The starting design is a 74-residue minibinder in which two helices, preceded by an N-terminal loop, lie against a putative restriction endonuclease domain-containing protein from Cyanobacteriota.

Target sequence: MVRTLTHWTVADYHQMIESGILAGRQVELLDGQIIDMSPELPIHRVTYRRGVKYLEALLGTQAVVFAIAPVTLPSDGEPPPDICIAIPPESRYDQRHPQPQDIYWLIEVSNSTLSYDLNDKAQMYARDQIRDYWVIDIIGSQLWVHREPNQGKHQSVVKYSTGIIIPLALPEVEVEVNRLLH

Starting binder sequence: SDDDPPDEGDTPEEKRIKRARYEALQEVLQDAGDQYEAYKRANPGASKEQIKEVWAKILASLKVELEAKIRAAQ

A model of the two together, with the target as the first chain:
């Protein structure tokens, strides 16, 4: 007998969490599947923690900055991006995770997962209308900026090794690339 | 393997336990999925509330099974 893999909705996944069956496990929901998360390497952790600290100081009350916190996507995904910059105040998220309409932009920090973060994950974010998606490539020391989601793909992808990027949602804010890479 | 990758402190015993825990979870979730899909097929008119209640009962039952499988693997 051939078993068909169940496609889990976000609602199904939340009930799994509420039941406690996932307690103590490092998993995420991606495109309807429960995926095991890799253990975090030190360079990955220090990179996103440094980024969060920088962005909190830069943004002040203009945004909420989350680290490793789930977002809820219409495509039946609930990944925990390394950094999520969302509409303030934080109390908006007391009863639900940020959804695409709440999100200013997302940042993933890649070490061994660069191909996945630039392809499968980027396509999921584009399908769910994440308009501004950045990938910090630790190994390559560069920042990939994905914009203009259309038909499951970001139509603009630009790499930076230095300089300033203005996030689409906050046009008065100047993000220094080197502060995210180093 | 779909288990956690090795980390600096993992012994061979710790790696074995992590793999067994992951395998037990995936097995139990697939059994839960089979029961859940069977219910929906048998009850095409079921309301969202009925489906939610059945799912909660399936999860409660299989959580006990999962805990037993994990204990047996240690």
């Amino acid at each position: 007998m051939v078993r068909t893999l169940t496609h889990w909705t976000v609602a199904d996944y939340h009930q799994m969490i509420e039941s406690g069956i996932l307690a103590g496990r490092q998993v995420e929901l991606l495109d309807g599947q429960i995926i095991d998360m890799s253990p975090e390497l030190p360079i990955h952790r220090v990179t996103y923690r440094r980024g969060v600290k920088y962005l909190e100081a830069l943004l002040g009350t203009q945004a909420v900055v989350f680290a490793i916190a789930p977002v809820t996507l219409p495509s039946d995904g609930e990944p925990p991006p390394d950094i999520c910059i969302a509409i303030p105040p934080e109390s908006r998220y007391d009863q639900r995770h940020p959804q695409p309409q709440d999100i200013y932009w997302l940042i993933e920090v890649s070490n061994s997962t660069l191909s996945y973060d630039l392809n499968d994950k980027a396509q999921m974010y584009a399908r769910d209308q994440i308009r501004d998606y950045w990938v910090i490539d630790i190994i390559g020391s560069q920042l990939w900026v994905h914009r203009e989601p259309n038909q499951g793909k970001h139509q603009s992808v630009v790499k930076y090794s230095t300089g300033i990027i203005i996030p689409l949602a906050l046009p008065e804010v100047e993000v220094e690339v080197n502060r995210l890479l180093h | 393997s779909d288990d956690d990758p090795p980390d600096e402190g993992d012994t061979p015993e710790e790696k074995r336990i992590k793999r067994a825990r992951y395998e037990a979870l995936q097995e139990v979730l697939q059994d839960a999925g089979d029961q859940y899909e069977a219910y929906k097929r048998a009850n095409p008119g079921a309301s969202k509330e009925q489906i939610k209640e059945v799912w909660a009962k399936i999860l409660a039952s299989l959580k006990v099974e999962l805990e037993a499988k994990i204990r047996a693997a240690q």

All structures and binding effects described here are model predictions, not experimental findings.

On binder helix 1, Y22 rests on target D36, L25 on target L22 and R25, and L29 on target M16 and I34, while Y36 meets target W8 and D12. Binder helix 2 lays W55, L59 and K63 along the target surface from W8 to I21. Each mutant is built from and compared with the incumbent, the best design so far, and mutations always refer to the binder.

## Mutant 1

The predicted affinity of D34→Q/E37→H for the target decreases. Glutamine removes the charge behind the salt bridge from binder D34 to target R3, whereas E37 only grazes target T6. Losing that bridge may matter, but the mutant cannot be placed reliably on the target.

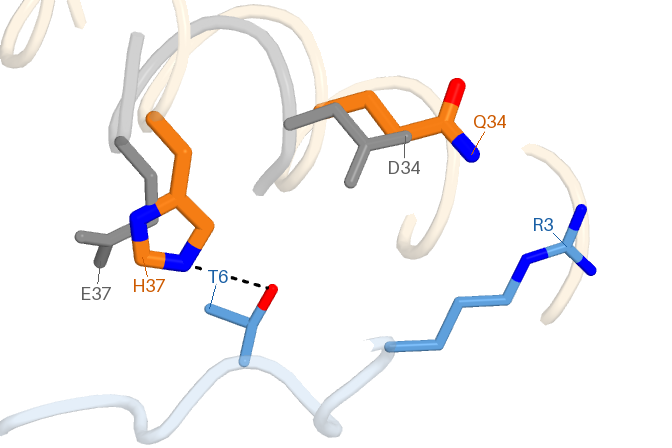
D34→Q/E37→H beside target R3 and T6, with old side chains in gray, new ones in orange and target residues in blue. Throughout, dashed lines are the polar contacts of just the one model drawn; the text follows the consensus of the predictions, so the two can differ.

## Mutant 2

The computed affinity of D4→R/W55→H probably stays level with the incumbent. Histidine keeps tryptophan's contacts with target W8, D12 and Q15, loses M16, and hydrogen-bonds to Q15 instead of the D12 backbone. Binder R4 merely brushes target S38 and P39. A smaller ring seems tolerable here, but neither mutation is kept.

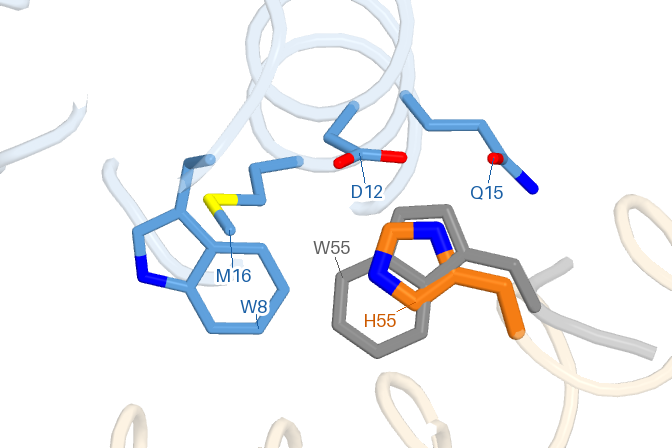
W55→H among target W8, D12, Q15 and M16.

## Mutant 3

Per the model, D2→N/L29→M probably leaves recognition of the target intact. Position 2 makes no lasting contact in either form. Methionine stays on target M16 and trades target I34 for W8, suggesting that one flexible hydrophobic side chain can stand in for another. The incumbent is unchanged.

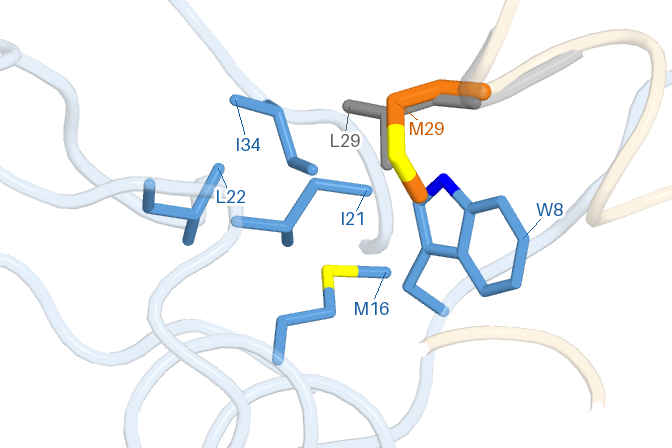
L29→M with target W8, M16, I21, L22 and I34.

## Mutant 4

Q30→E/L59→M is expected to bind more weakly than the incumbent. Binder Q30 originally lies against target R3, and L59 fits among target Q15, M16, S19 and I21. Methionine may fill that site less well than branched leucine, although no dependable bound structure is available to show it.

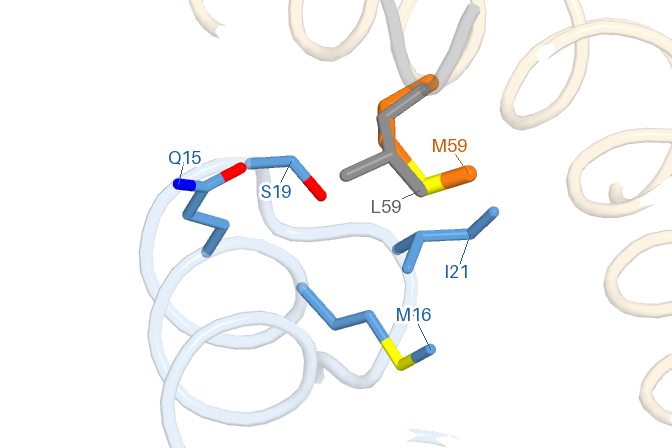
L59→M with target Q15, M16, S19 and I21.

## Mutant 5

With D34→P/Y36→N/W55→H, modelled affinity decreases. The mutations remove a salt bridge to target R3 and shrink both aromatic residues covering target W8 and D12, while proline may also distort helix 1. The new binding mode is uncertain, and these effects cannot be separated.

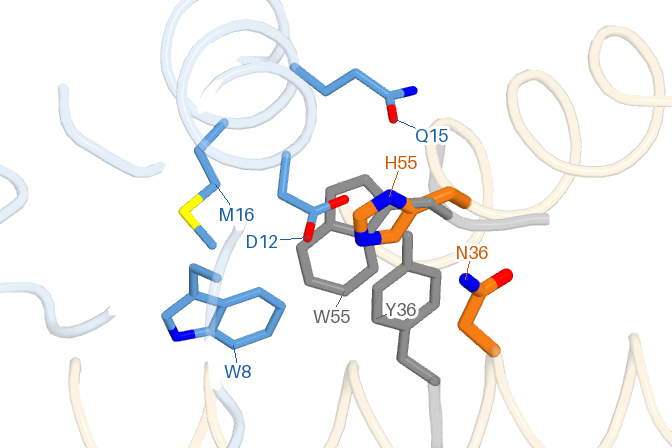
W55→H and Y36→N near target W8, D12, Q15 and M16.

## Mutant 6

The predicted affinity of L29→F/K52→A probably sinks below the incumbent. Binder L29 normally contacts target M16 and I34, and K52 lies along target Q15 with a backbone hydrogen bond. Alanine offers less packing surface and phenylalanine changes the shape, but without a trustworthy placement the cause remains open.

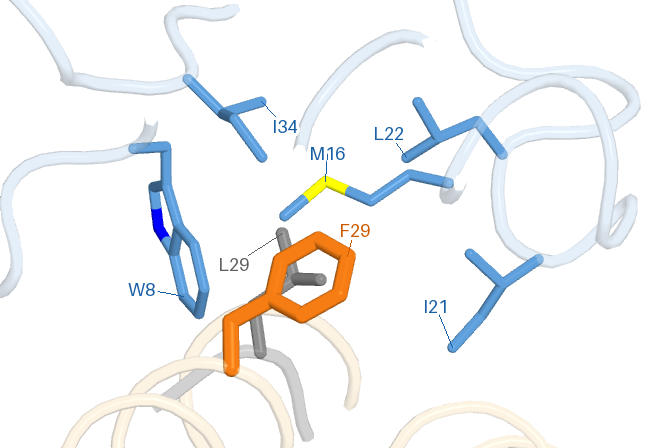
L29→F with target W8, M16, I21, L22 and I34.

## Mutant 7

Per the model, E37→R/K63→R probably impairs recognition of the target. Binder K63 covers target G20 and I21 and hydrogen-bonds to the S19 backbone, while E37 scarcely reaches target T6. Arginine's broader tip may fit that loop poorly, or the charge reversal at 37 may cost more; no reliable complex emerges to decide.

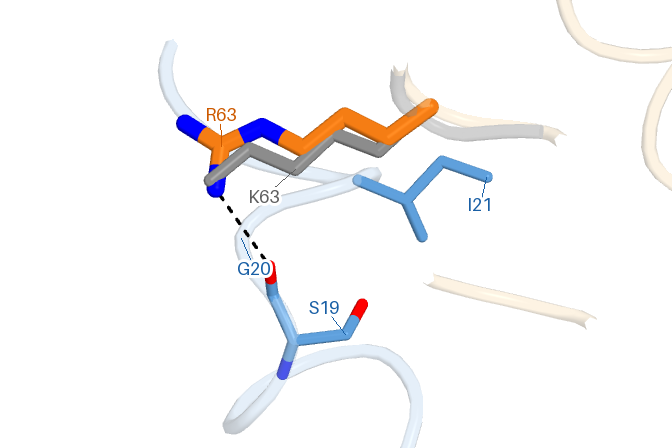
K63→R beside target S19, G20 and I21.

## Mutant 8

D7→Y/Y36→R is expected to bind more strongly than the incumbent. R36 replaces tyrosine's packing and hydrogen bond with a salt bridge to target D12, and Y7 brings a previously unengaged loop position onto target P39. Both charge pairing and ring packing against proline could help. Binder R21 and Q26 gain hydrogen bonds to target R25 and I34, respectively, as W55 and K63 lose theirs. Both mutations are carried forward.

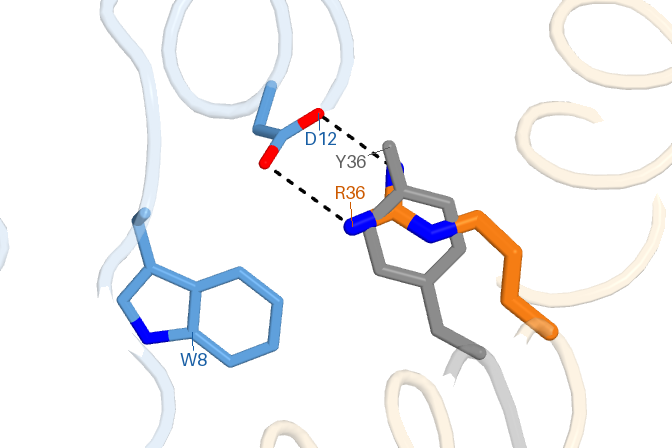
Y36→R with target W8 and D12.

## Mutant 9

The predicted affinity of D2→P/Q30→R is maintained. Position 2 still has no steady partner. R30 gives up glutamine's hydrogen bond to target T6 and lies against target R3, where added packing may offset repulsion between like charges. Neither mutation is retained.

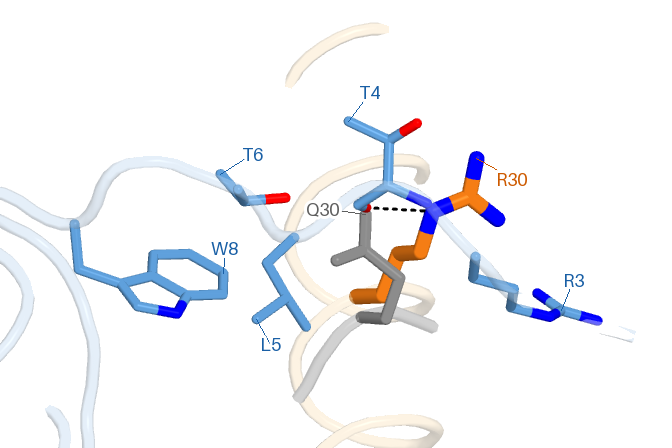
Q30→R near target R3, T6 and W8.

## Mutant 10

The computed affinity of L29→W/K52→R/L62→A probably rises above the incumbent. W29 leaves target W8 but spans target M16, I21, L22 and I34, and hydrogen-bonds to the I21 backbone. R52 and A62 only skim target Q15 and I21. The binder loop gains contacts through D3 and P5, while helix 1 loses some elsewhere. Broader hydrophobic coverage is a plausible contributor, though no mutation is isolated. All three enter the incumbent.

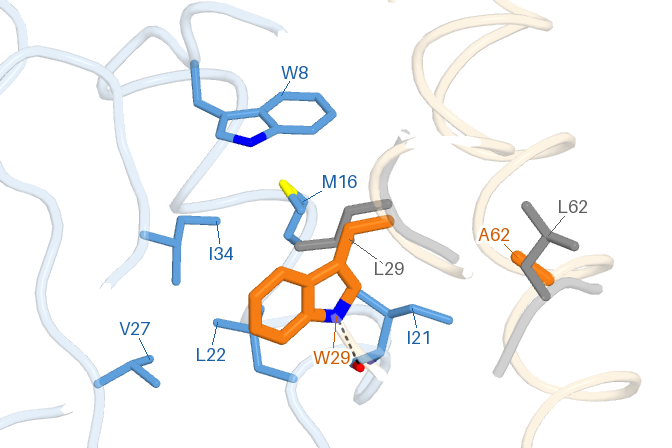
L29→W and L62→A with target M16, I21, L22 and I34.

## Mutant 11

Per the model, D10→L/R52→K probably impairs recognition of the target. L10 reaches target P39, and K52 sits closer against target Q15 than arginine does. Binder E8 and K18 gain contacts, but D3, P5 and Y7 let go of target R25, Q26 and P39, respectively. This mixed exchange does not readily explain the decline.

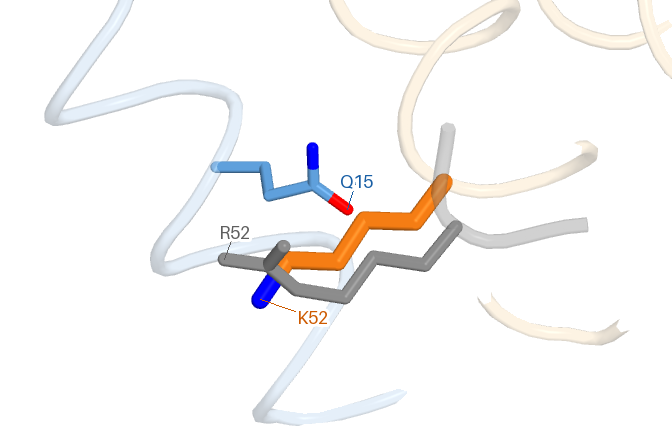
R52→K beside target Q15.

## Mutant 12

D10→L/W29→L is expected to show stronger binding than the incumbent. L10 again meets target P39 as binder Y7 leaves it, and L29 retains only target M16 from tryptophan's wider patch. Binder E8 now hydrogen-bonds to target N111 and S112, so improved loop anchoring may outweigh the lost contacts. Because mutant 11 also carries L10, the result apparently depends on the residues at 29, 52 or both. This mutant becomes the incumbent.

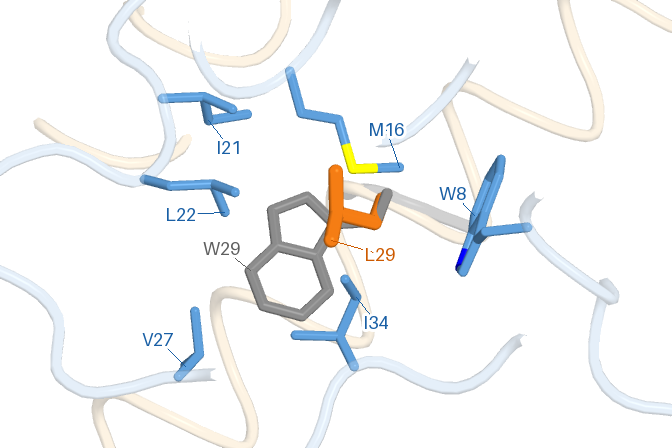
W29→L with target M16, I21, L22 and I34.

## Mutant 13

The modelled affinity of P6→D/W55→F decreases. Position 6 moves from target D36 to S38 and T113, binder Y7 picks up D36, and F55 preserves packing against target W8 and Q15. The contacts show no obvious deficit, although losing proline's rigidity could make the loop costlier to order.

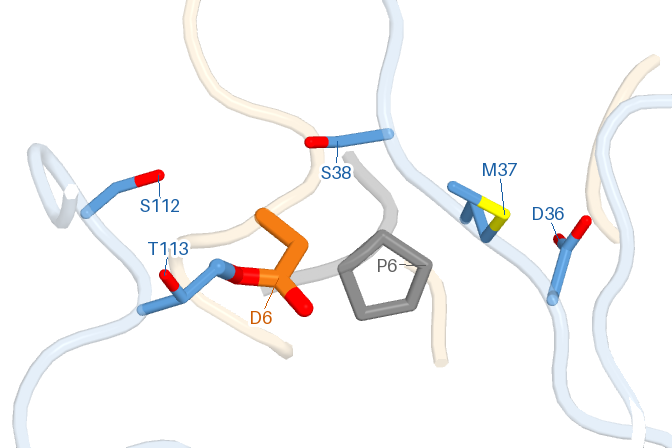
P6→D near target D36, S38 and T113.

## Mutant 14

The predicted affinity of P6→D/Y7→D/Y22→R probably falls below the incumbent. R22 forms a salt bridge with target D36 but forfeits tyrosine's contact with target I35 and its hydrogen bond to the I34 backbone. D6 engages target S38 and P39, D7 finds no stable partner, and binder E8 loses its bonds to target N111 and S112. The new charge pair seems insufficient compensation.

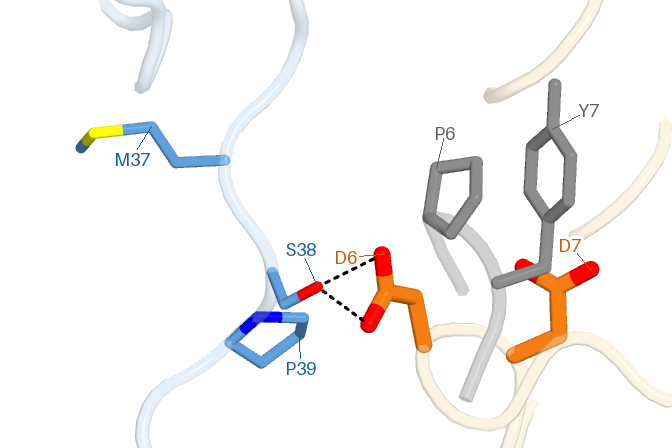
P6→D and Y7→D near target M37, S38 and P39, with the old binder superimposed on the new pose.

## Mutant 15

Per the model, E8→D/L25→I probably weakens recognition of the target. Aspartate keeps the charge but appears too short to bond with target N111 and S112, and only grazes P39 and L41. I25 shifts from target L22 to R25, and binder R52 loses a salt bridge to target E18, so the loop may not be solely responsible.

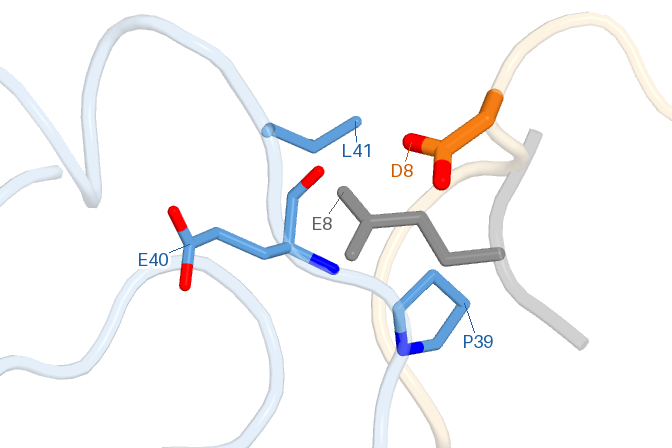
E8→D near target P39, E40 and L41, with the old binder superimposed on the new pose.

## Mutant 16

L10→I/Y22→I/G33→M is expected to bind far more weakly than the incumbent. I22 still touches target D36 but leaves I35 and has no hydroxyl to offer the I34 backbone. I10 releases target P39, and binder E8 loses its hydrogen bonds. New packing by M33 against target T6 and W8 apparently cannot make up for these losses.

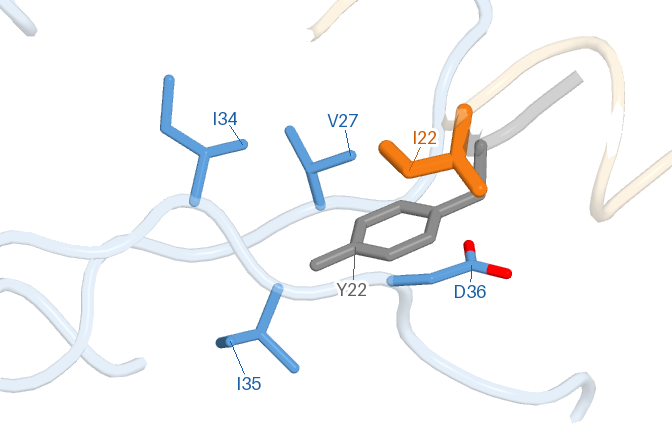
Y22→I with target V27, I34, I35 and D36.

## Mutant 17

With E8→N/L25→A/K63→L, computed affinity decreases. N8 hydrogen-bonds to target S38 and S112 but abandons L41 and N111. A25 moves from target L22 to R25, and L63 keeps target G20 without I21. Binder K18 also loses its salt bridge to target D36, and Y22 its hold on target I34 and I35, suggesting a widespread loosening despite some added packing elsewhere.

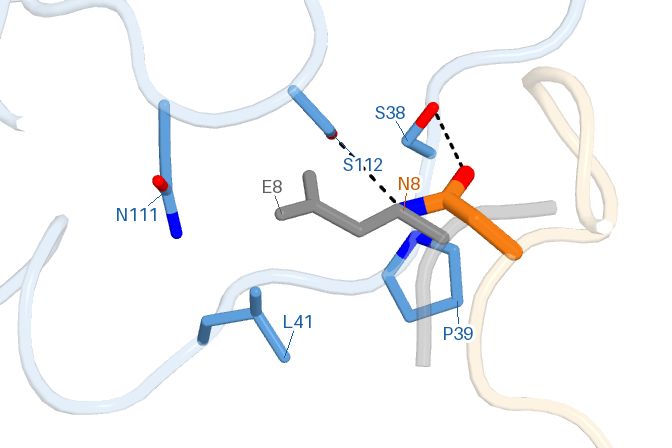
E8→N with target S38, L41, N111 and S112.

## Mutant 18

The predicted affinity of Y22→K/Q30→G probably sinks far below the incumbent. K22 hardly reaches target R25 and D36, and G30 exchanges the hydrogen bond to target T6 for a backbone bond to target R3. The binder shifts, separating E8 from target L41 and N111 and L10 from target P39. Tyrosine may help set the binder's position, and glycine may also destabilize helix 1.

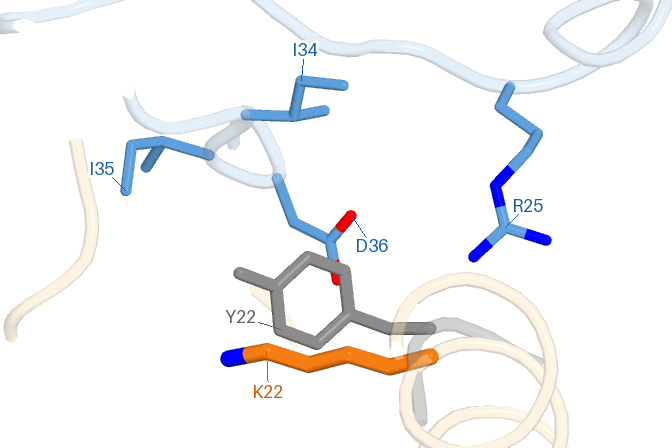
Y22→K with target R25, I34, I35 and D36.

## Final design and target preferences

Mutant 12 is the best design overall, with far better predicted binding than the start. It carries D7→Y/D10→L/Y36→R/K52→R/L62→A.

Final binder sequence: SDDDPPYEGLTPEEKRIKRARYEALQEVLQDAGDQREAYKRANPGASKEQIREVWAKILASAKVELEAKIRAAQ

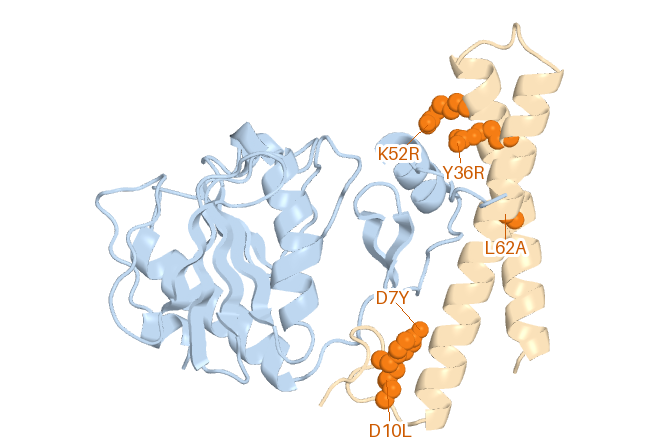
The final complex, with the target in pale blue, the binder in pale orange and side chains that differ from the start as orange spheres.

The predictions favor a hydrophobic center flanked by polar anchors. Binder L25, L29, W55 and L59 together cover target W8, Q15, M16 and L22. Position 29 accepts more than one hydrophobic shape, so greater bulk is not required. At the edges, positive side chains suit the target's acids: binder K18 pairs with target D36, R36 with target D12, and R52 with target E18.

Along the target strand from I34 to D36, the predictions favor tyrosine at binder position 22, which combines ring packing with a hydrogen bond to the backbone, supported by binder Q26. In the binder loop, they favor proline at 6, a glutamate at 8 long enough to reach target N111 and S112, and leucine at 10 against target P39.

They disfavor replacing binder Y22 with aliphatic or charged residues, shortening E8 or L25, and exchanging P6 for aspartate. These preferences are inferred from combined mutations, in which new contacts repeatedly fail to compensate when the hold on the target strand and neighboring loops is lost.